# Substitutions in a nanobody against a bacterial NifU family protein

The target is a bacterial NifU family protein: MTNDPLTITDAADASETTDTESDSEVTFEPIDLDTLNETIEYIRPALQSDGGDMVLLGANEGKVTIQLVGACGGCPMSTMTLTAGIERILRDRVPGVNEVIAV

The starting nanobody, numbered sequentially along its chain: QVQLVESGGGVVQPGRSLRLSCAASGFTSDLIIEGWYRQAPGKQRELVASINIVFGTINYADSVKGRFTISRDNSKNTMYLQMNSLKPEDTAVYYCATEVWEDGETVEYWGQGTQVTVSS

Here is the predicted structure of the unmutated complex.
């Protein structure tokens, strides 16, 4: 549950005690949408060769949401294995991607 | 520019084996899929076997499952089709083909074909 994001607590320029609980610097880079779309089109023929396909549903804050579609009933690769393979490719090639969620 | 050259075709008796080779040169792009296709006289070209390079999976046409084996030797940039227990129905021109990712789109390259004839 998100709390009030419009906090009006501190307008002062005093040193804010940011109680960020990061043990290391965590930098959230925006997902590079151009590279994401291009990488998906690179992957798509390979999925189609196995009788499947995917639909990009969303890409926010390091999370890419996809839907795997097509005839995977006889697919030698399980849905879990396909999602893991897609996640590895996207994290490797697309700046900003941290995880892939199949729905 | 990618060039594909098939070899290993010939005339054989039913029940015998052949091994086709597809030597590839000129690669500068990401491979997506490699495969063997065949076209018999009067018929449409059909997929025989393919290797999904992206995911590492292999697919065969039902008519060749258990008899044909596709493989790849990356050190030689060469794809193979081992064809065992050949039947007259396997008579066709066999083509190798690749799909590559090139300049933001999928591009297909085809070899010239090699004849396989199975007859007594």
């Amino acid at each position: 549950m998100t709390n009030d994001p419009l906090t009006i607590t501190d307008a002062a320029d005093a040193s804010e005690t940011t109680d960020t609980e990061s043990d290391s610097e965590v930098t959230f880079e925006p997902i590079d949408l151009d590279t994401l779309n291009e990488t998906i089109e690179y992957i798509r023929p390979a999925l189609q060769s196995d009788g499947g396909d995917m639909v990009l549903l969303g890409a926010n804050e390091g999370k890419v949401t996809i839907q795997l579609v097509g005839a995977c009933g006889g697919c030698p690769m399980s849905t879990m294995t396909l999602t893991a393979g897609i996640e590895r490719i996207l994290r490797d090639r697309v700046p900003g991607v941290n995880e892939v969620i199949a729905v | 520019q990618v060039q594909l050259v098939e070899s290993g075709g010939g005339v054989v008796q039913p029940g015998r084996s052949l091994r086709l080779s597809c030597a590839a040169s000129g690669f500068t792009s990401d491979l997506i899929i490699e495969g063997w296709y065949r076209q018999a006289p009067g018929k449409q070209r059909e997929l025989v076997a393919s290797i999904n390079i992206v995911f590492g999976t292999i697919n065969y046409a039902d008519s060749v499952k258990g008899r044909f084996t596709i493989s790849r030797d990356n050190s030689k940039n060469t794809m193979y089709l081992q064809m065992n227990s050949l039947k007259p129905e396997d008579t066709a021109v066999y083509y190798c083909a690749t799909e590559v990712w090139e300049d933001g789109e999928t591009v297909e390259y085809w070899g010239q074909g090699t004849q396989v004839t199975v007859s007594s």

Every structure and effect here comes from computer modelling of the interface, not from measurement.

## Step 1: G104R

Gly104, in the binder's CDR3, makes no steady contact with the target. With G104R, the binder is predicted to outperform the starting design, and this variant becomes the parent for the next step. Arg104 lies against target Glu38 and forms a salt bridge with it, while binder Asn52 gains a hydrogen bond to target Asp50. The benefit probably comes from having a polar side chain that reaches Glu38.

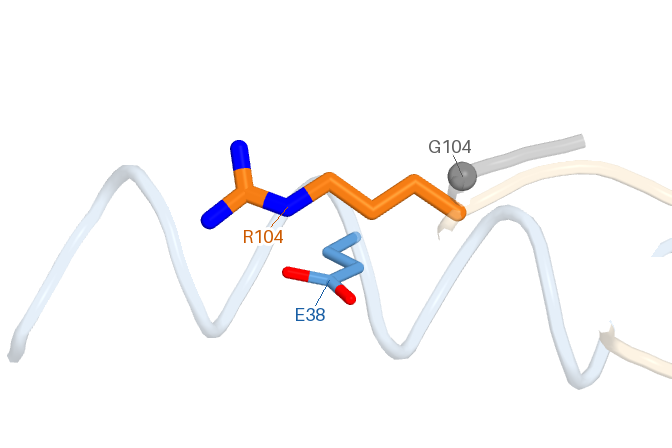
G104R beside target Glu38, with the old side chain in gray, the new one in orange and target residues in blue. Each close-up shows one of several predicted models, with close polar atoms joined by dashes; the description keeps to bonds found in a majority of the models.

## Step 2: W101R

Trp101 in CDR3 rests on target Glu38, Glu41 and Tyr42. The W101R variant's predicted engagement falls sharply, so the parent stays. The model cannot place it reliably, leaving no contacts to interpret. This parent may depend on the broad indole ring for packing, despite the nearby acids that could suit arginine.

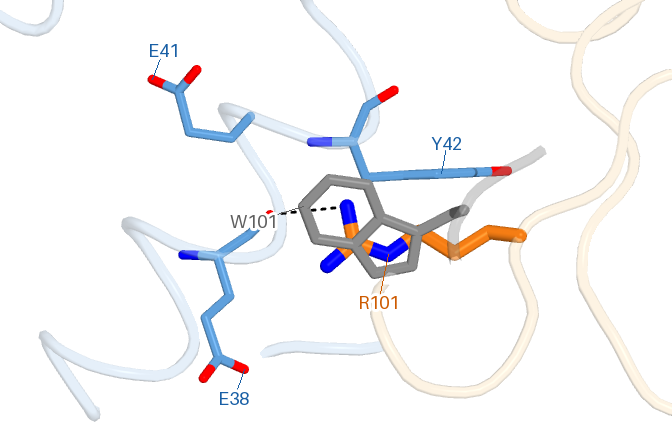
W101R with target Glu38, Glu41 and Tyr42.

## Step 3: N52L

Asn52 in CDR2 touches target Ala46 and hydrogen bonds to both its backbone and target Asp50. The N52L complex is predicted to be far weaker than the parent's, and Asn52 is kept. No dependable binding mode emerges. Leucine is similar in size, but its side chain cannot hydrogen bond, which likely leaves polar target groups unpartnered.

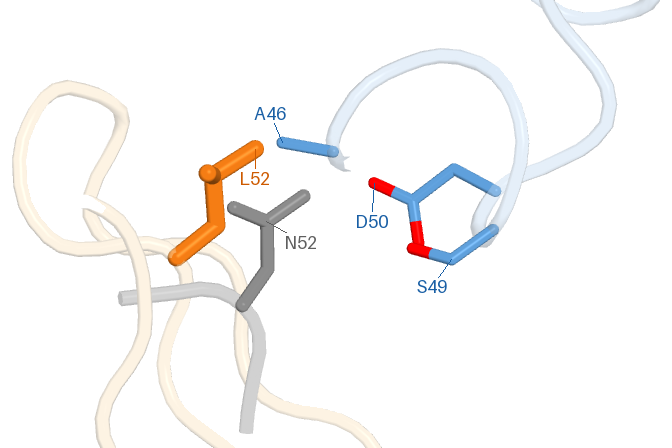
N52L with target Ala46, Ser49 and Asp50.

## Step 4: L31I

Leu31 in CDR1 only grazes target Tyr42. With L31I, the binder is predicted to underperform the parent, so leucine stays. Ile31 touches Tyr42 just as lightly, but binder Ile33 loses its contact with target Ser49. Branching closer to the backbone may shift the loop.

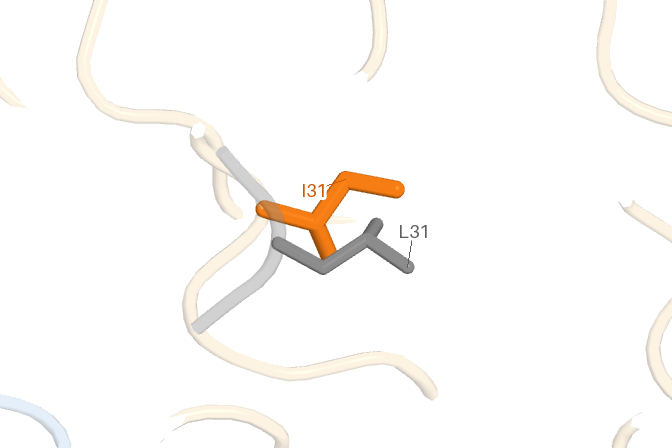
L31I, with no target residue near enough to draw.

## Step 5: R104S

Binder Arg104 has both packing and a salt bridge with target Glu38. The R104S variant's engagement is expected to remain about steady, and the parent keeps arginine. Ser104 hydrogen bonds to the same glutamate, suggesting that a polar contact is enough here, even without a positive charge.

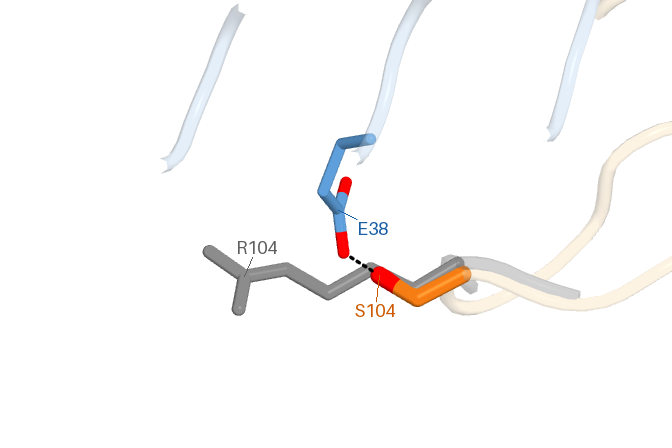
R104S beside target Glu38.

## Step 6: I32R

Ile32 in CDR1 sits against target Tyr42, Pro45 and Ala46. The I32R complex is modelled as much less tight than the parent's, and the substitution is dropped. Its geometry is uncertain, but a long, charged side chain probably fits poorly on this largely nonpolar helical patch.

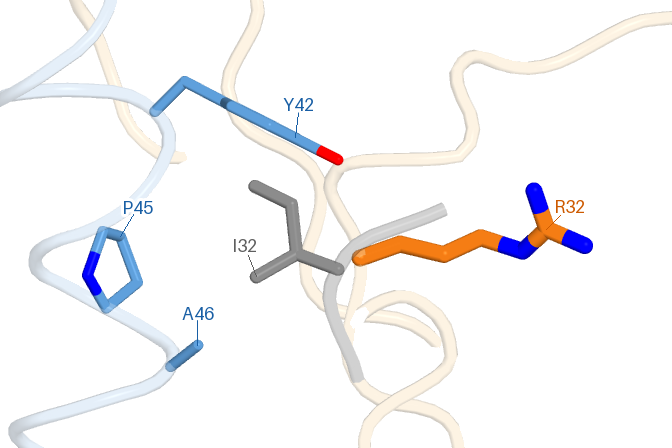
I32R laid onto the parent's pose, with target Tyr42, Pro45 and Ala46.

## Step 7: F55Y

Phe55 in CDR2 nestles among target Ile43, Ala46, Leu47, Leu82, Gly85 and Ile86. With F55Y, the binder falls far behind the parent in the prediction, so phenylalanine stays. The model finds no convincing placement. Tyrosine adds only a hydroxyl, but this hydrophobic pocket likely offers it neither room nor a good partner.

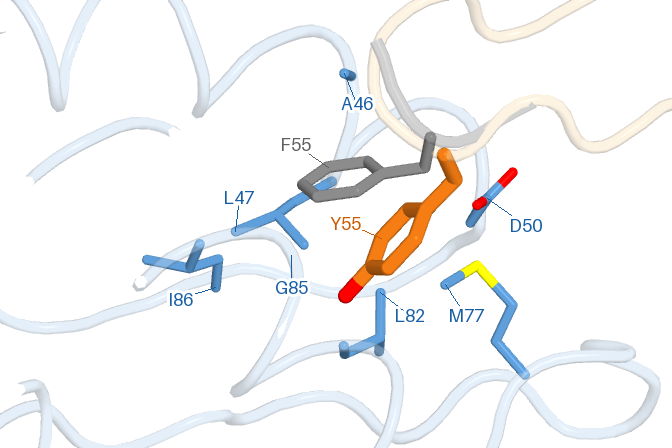
F55Y laid onto the parent's pose, with target residues including Ala46, Leu47, Leu82 and Ile86.

## Step 8: N59D

Asn59 in CDR2 hydrogen bonds to target Asp50. Predicted engagement fades greatly with N59D, which is not carried forward. There is no trustworthy pose to inspect. The likely problem is that aspartate removes a hydrogen bond donor and puts a negative charge next to Asp50.

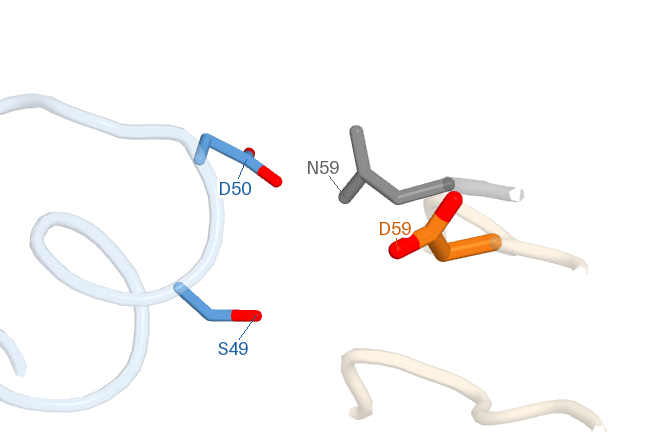
N59D with target Ser49 and Asp50.

## Step 9: W101K

Binder Trp101 still covers target Glu38, Glu41 and Tyr42. The W101K complex is predicted to hold together far less tightly, leaving the parent unchanged. As with arginine in step 2, the binding mode is unresolved. In this parent, a positive charge apparently cannot make up for the lost ring.

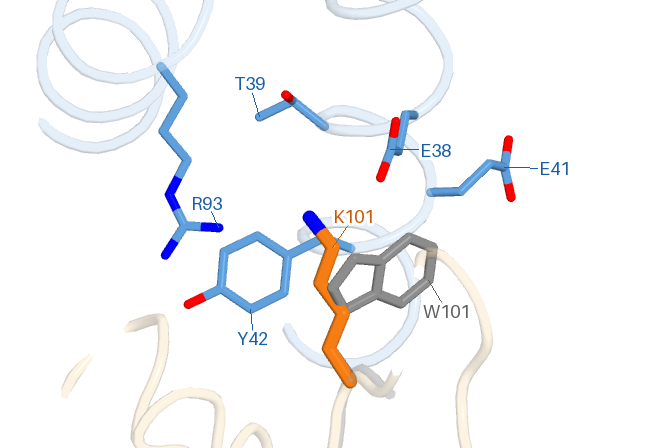
W101K laid onto the parent's pose, with target residues including Glu38, Glu41 and Tyr42.

## Step 10: T106D

Thr106 in CDR3 brushes target Glu41 and Pro45. With T106D, the binder is expected to do worse than the parent, so threonine is retained. Asp106 settles against Pro45, a contact that does not itself explain the loss. Repulsion from nearby Glu41 is one possibility.

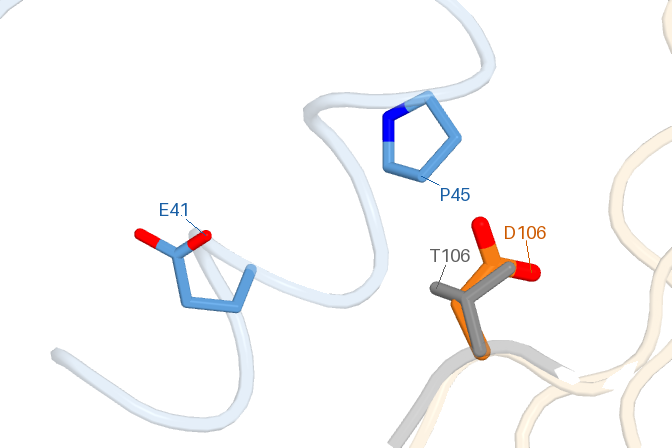
T106D with target Glu41 and Pro45.

## Step 11: N59Q

Binder Asn59 offers its amide to target Asp50. The N59Q variant's modelled engagement is about level with the parent's, and asparagine stays. Gln59 keeps the hydrogen bond to Asp50 and adds one to the backbone of target Ser49, without evident benefit. Together with N59D, this suggests that a neutral donor matters more than its exact length.

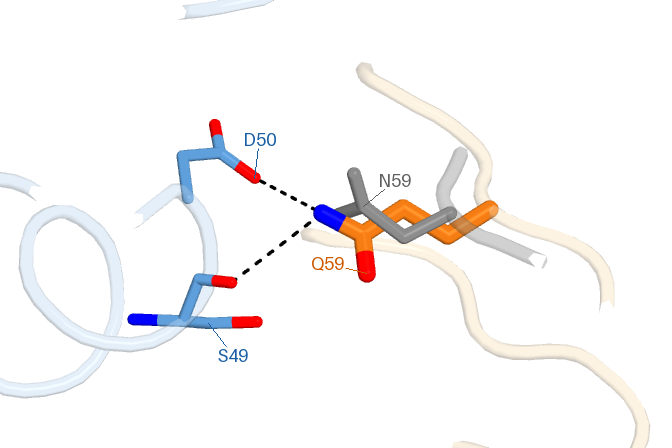
N59Q with target Ser49 and Asp50.

## Step 12: F55V

Binder Phe55 fills the pocket that includes target Ile43, Leu47, Leu82 and Ile86. The F55V complex is computed to be much weaker than the parent's and is set aside. It cannot be positioned with confidence. Valine is hydrophobic but probably too short to fill the space, so both size and polarity appear to matter here.

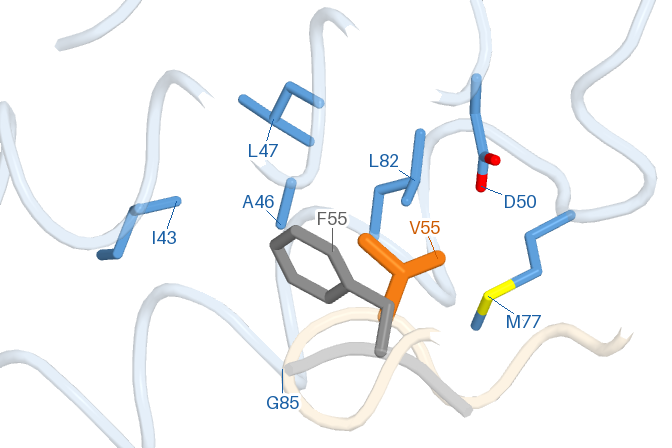
F55V with target residues including Ile43, Ala46, Leu47 and Leu82.

## Step 13: T57Y

Thr57 in CDR2 hydrogen bonds to target Asp50. With T57Y, the binder is predicted to outperform the parent and takes its place. Tyr57 preserves that bond and lays its ring against target Asp50, Pro76 and Met77. The added packing, which reaches a target loop, seems to outweigh two losses: binder Ile33 leaves target Ser49, and binder Asn52 no longer bonds to Asp50.

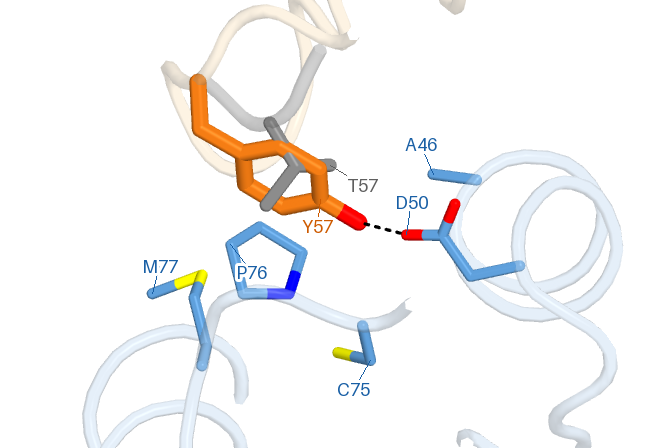
T57Y with target Ala46, Asp50, Cys75, Pro76 and Met77.

## Step 14: W101R

In the parent now carrying Tyr57, Trp101 still lies on target Glu38, Glu41 and Tyr42. The W101R variant's predicted engagement strengthens, making it the new parent. Arg101 forms a salt bridge with Glu38 while staying against Glu41 and Tyr42. The backbone of binder Leu31 gains a hydrogen bond to Tyr42, and binder Ile33 loses contact with target Ala46.

The same substitution fares very badly in step 2, and the two parents differ only by T57Y. Perhaps Tyr57 anchors the binder well enough to spare the tryptophan ring, letting arginine exploit the acidic surface.

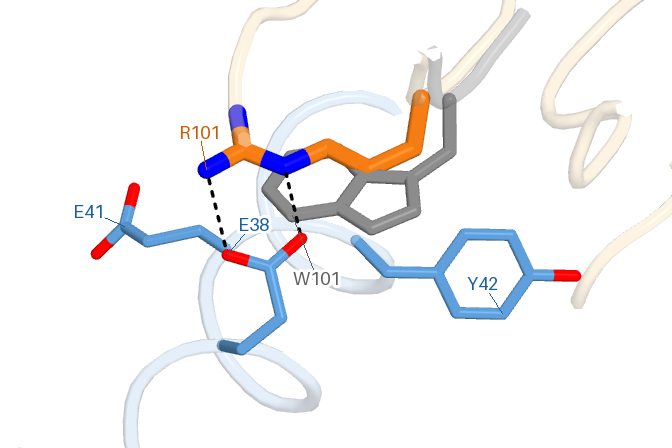
W101R with target Glu38, Glu41 and Tyr42 around it.

## Step 15: D30Q

Asp30 in CDR1 leans on target Tyr42 and forms a salt bridge with target Arg93. The D30Q complex is predicted to be far less tight than the parent's, so aspartate stays. Gln30 still touches Tyr42, which points to the missing charge pair as the likely cost.

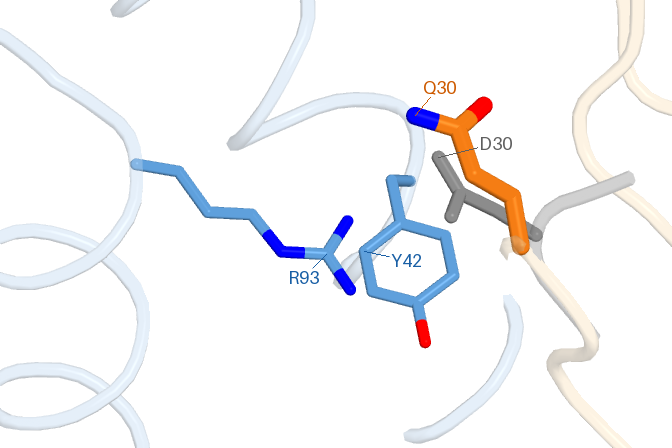
D30Q with target Tyr42 and Arg93.

## Step 16: D30S

Binder Asp30, with its contacts to target Tyr42 and Arg93, now becomes serine. The D30S binder is predicted to underperform the parent and is not kept. Ser30 also retains Tyr42 and loses the salt bridge, supporting a role for the negative charge. The contacts do not explain why the loss is milder than with glutamine.

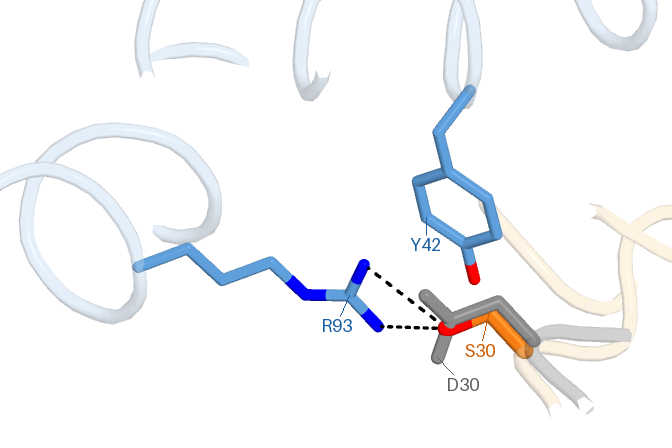
D30S with target Tyr42 and Arg93.

## What the predictions favor

The best design is the step 14 variant, which carries T57Y, W101R and G104R. It has a confidently modelled interface and is predicted to bind far better than the start.

Its sequence: QVQLVESGGGVVQPGRSLRLSCAASGFTSDLIIEGWYRQAPGKQRELVASINIVFGYINYADSVKGRFTISRDNSKNTMYLQMNSLKPEDTAVYYCATEVREDRETVEYWGQGTQVTVSS

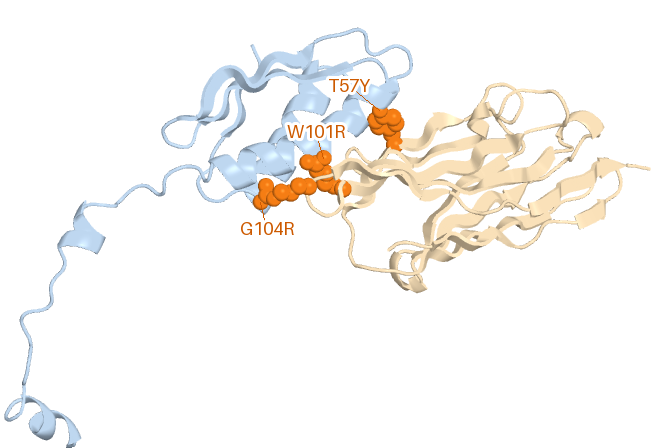
The final complex, with the target in pale blue, the binder in pale orange and side chains that differ from the start as orange spheres.

The predictions favor a nonpolar core against the target's helices. Binder Ile32 and Val54 cover the area around target Tyr42 and Ala46, while binder Phe55 fills the pocket lined by target Ile43, Leu47, Leu82 and Ile86. Beside this core, they favor neutral hydrogen bond donors on the binder: Asn52 for the backbone of target Ala46, asparagine or glutamine at 59 near target Asp50, and Tyr57, which bonds to Asp50 and reaches target Pro76 and Met77.

Complementary charges complete the modelled interface. Binder Asp30 pairs with target Arg93, and binder Arg101 with target Glu38. Binder Arg104 ends up paired with target Asp34 while still touching Glu38, although serine does about as well there in an earlier parent.

In the binder, the predictions argue against arginine at 32, leucine at 52, tyrosine or valine at 55, isoleucine at 31, aspartate at 59 or 106, and losing the charge at 30. Position 101 depends on context: tryptophan is favored alongside Thr57, and arginine once Tyr57 is in place.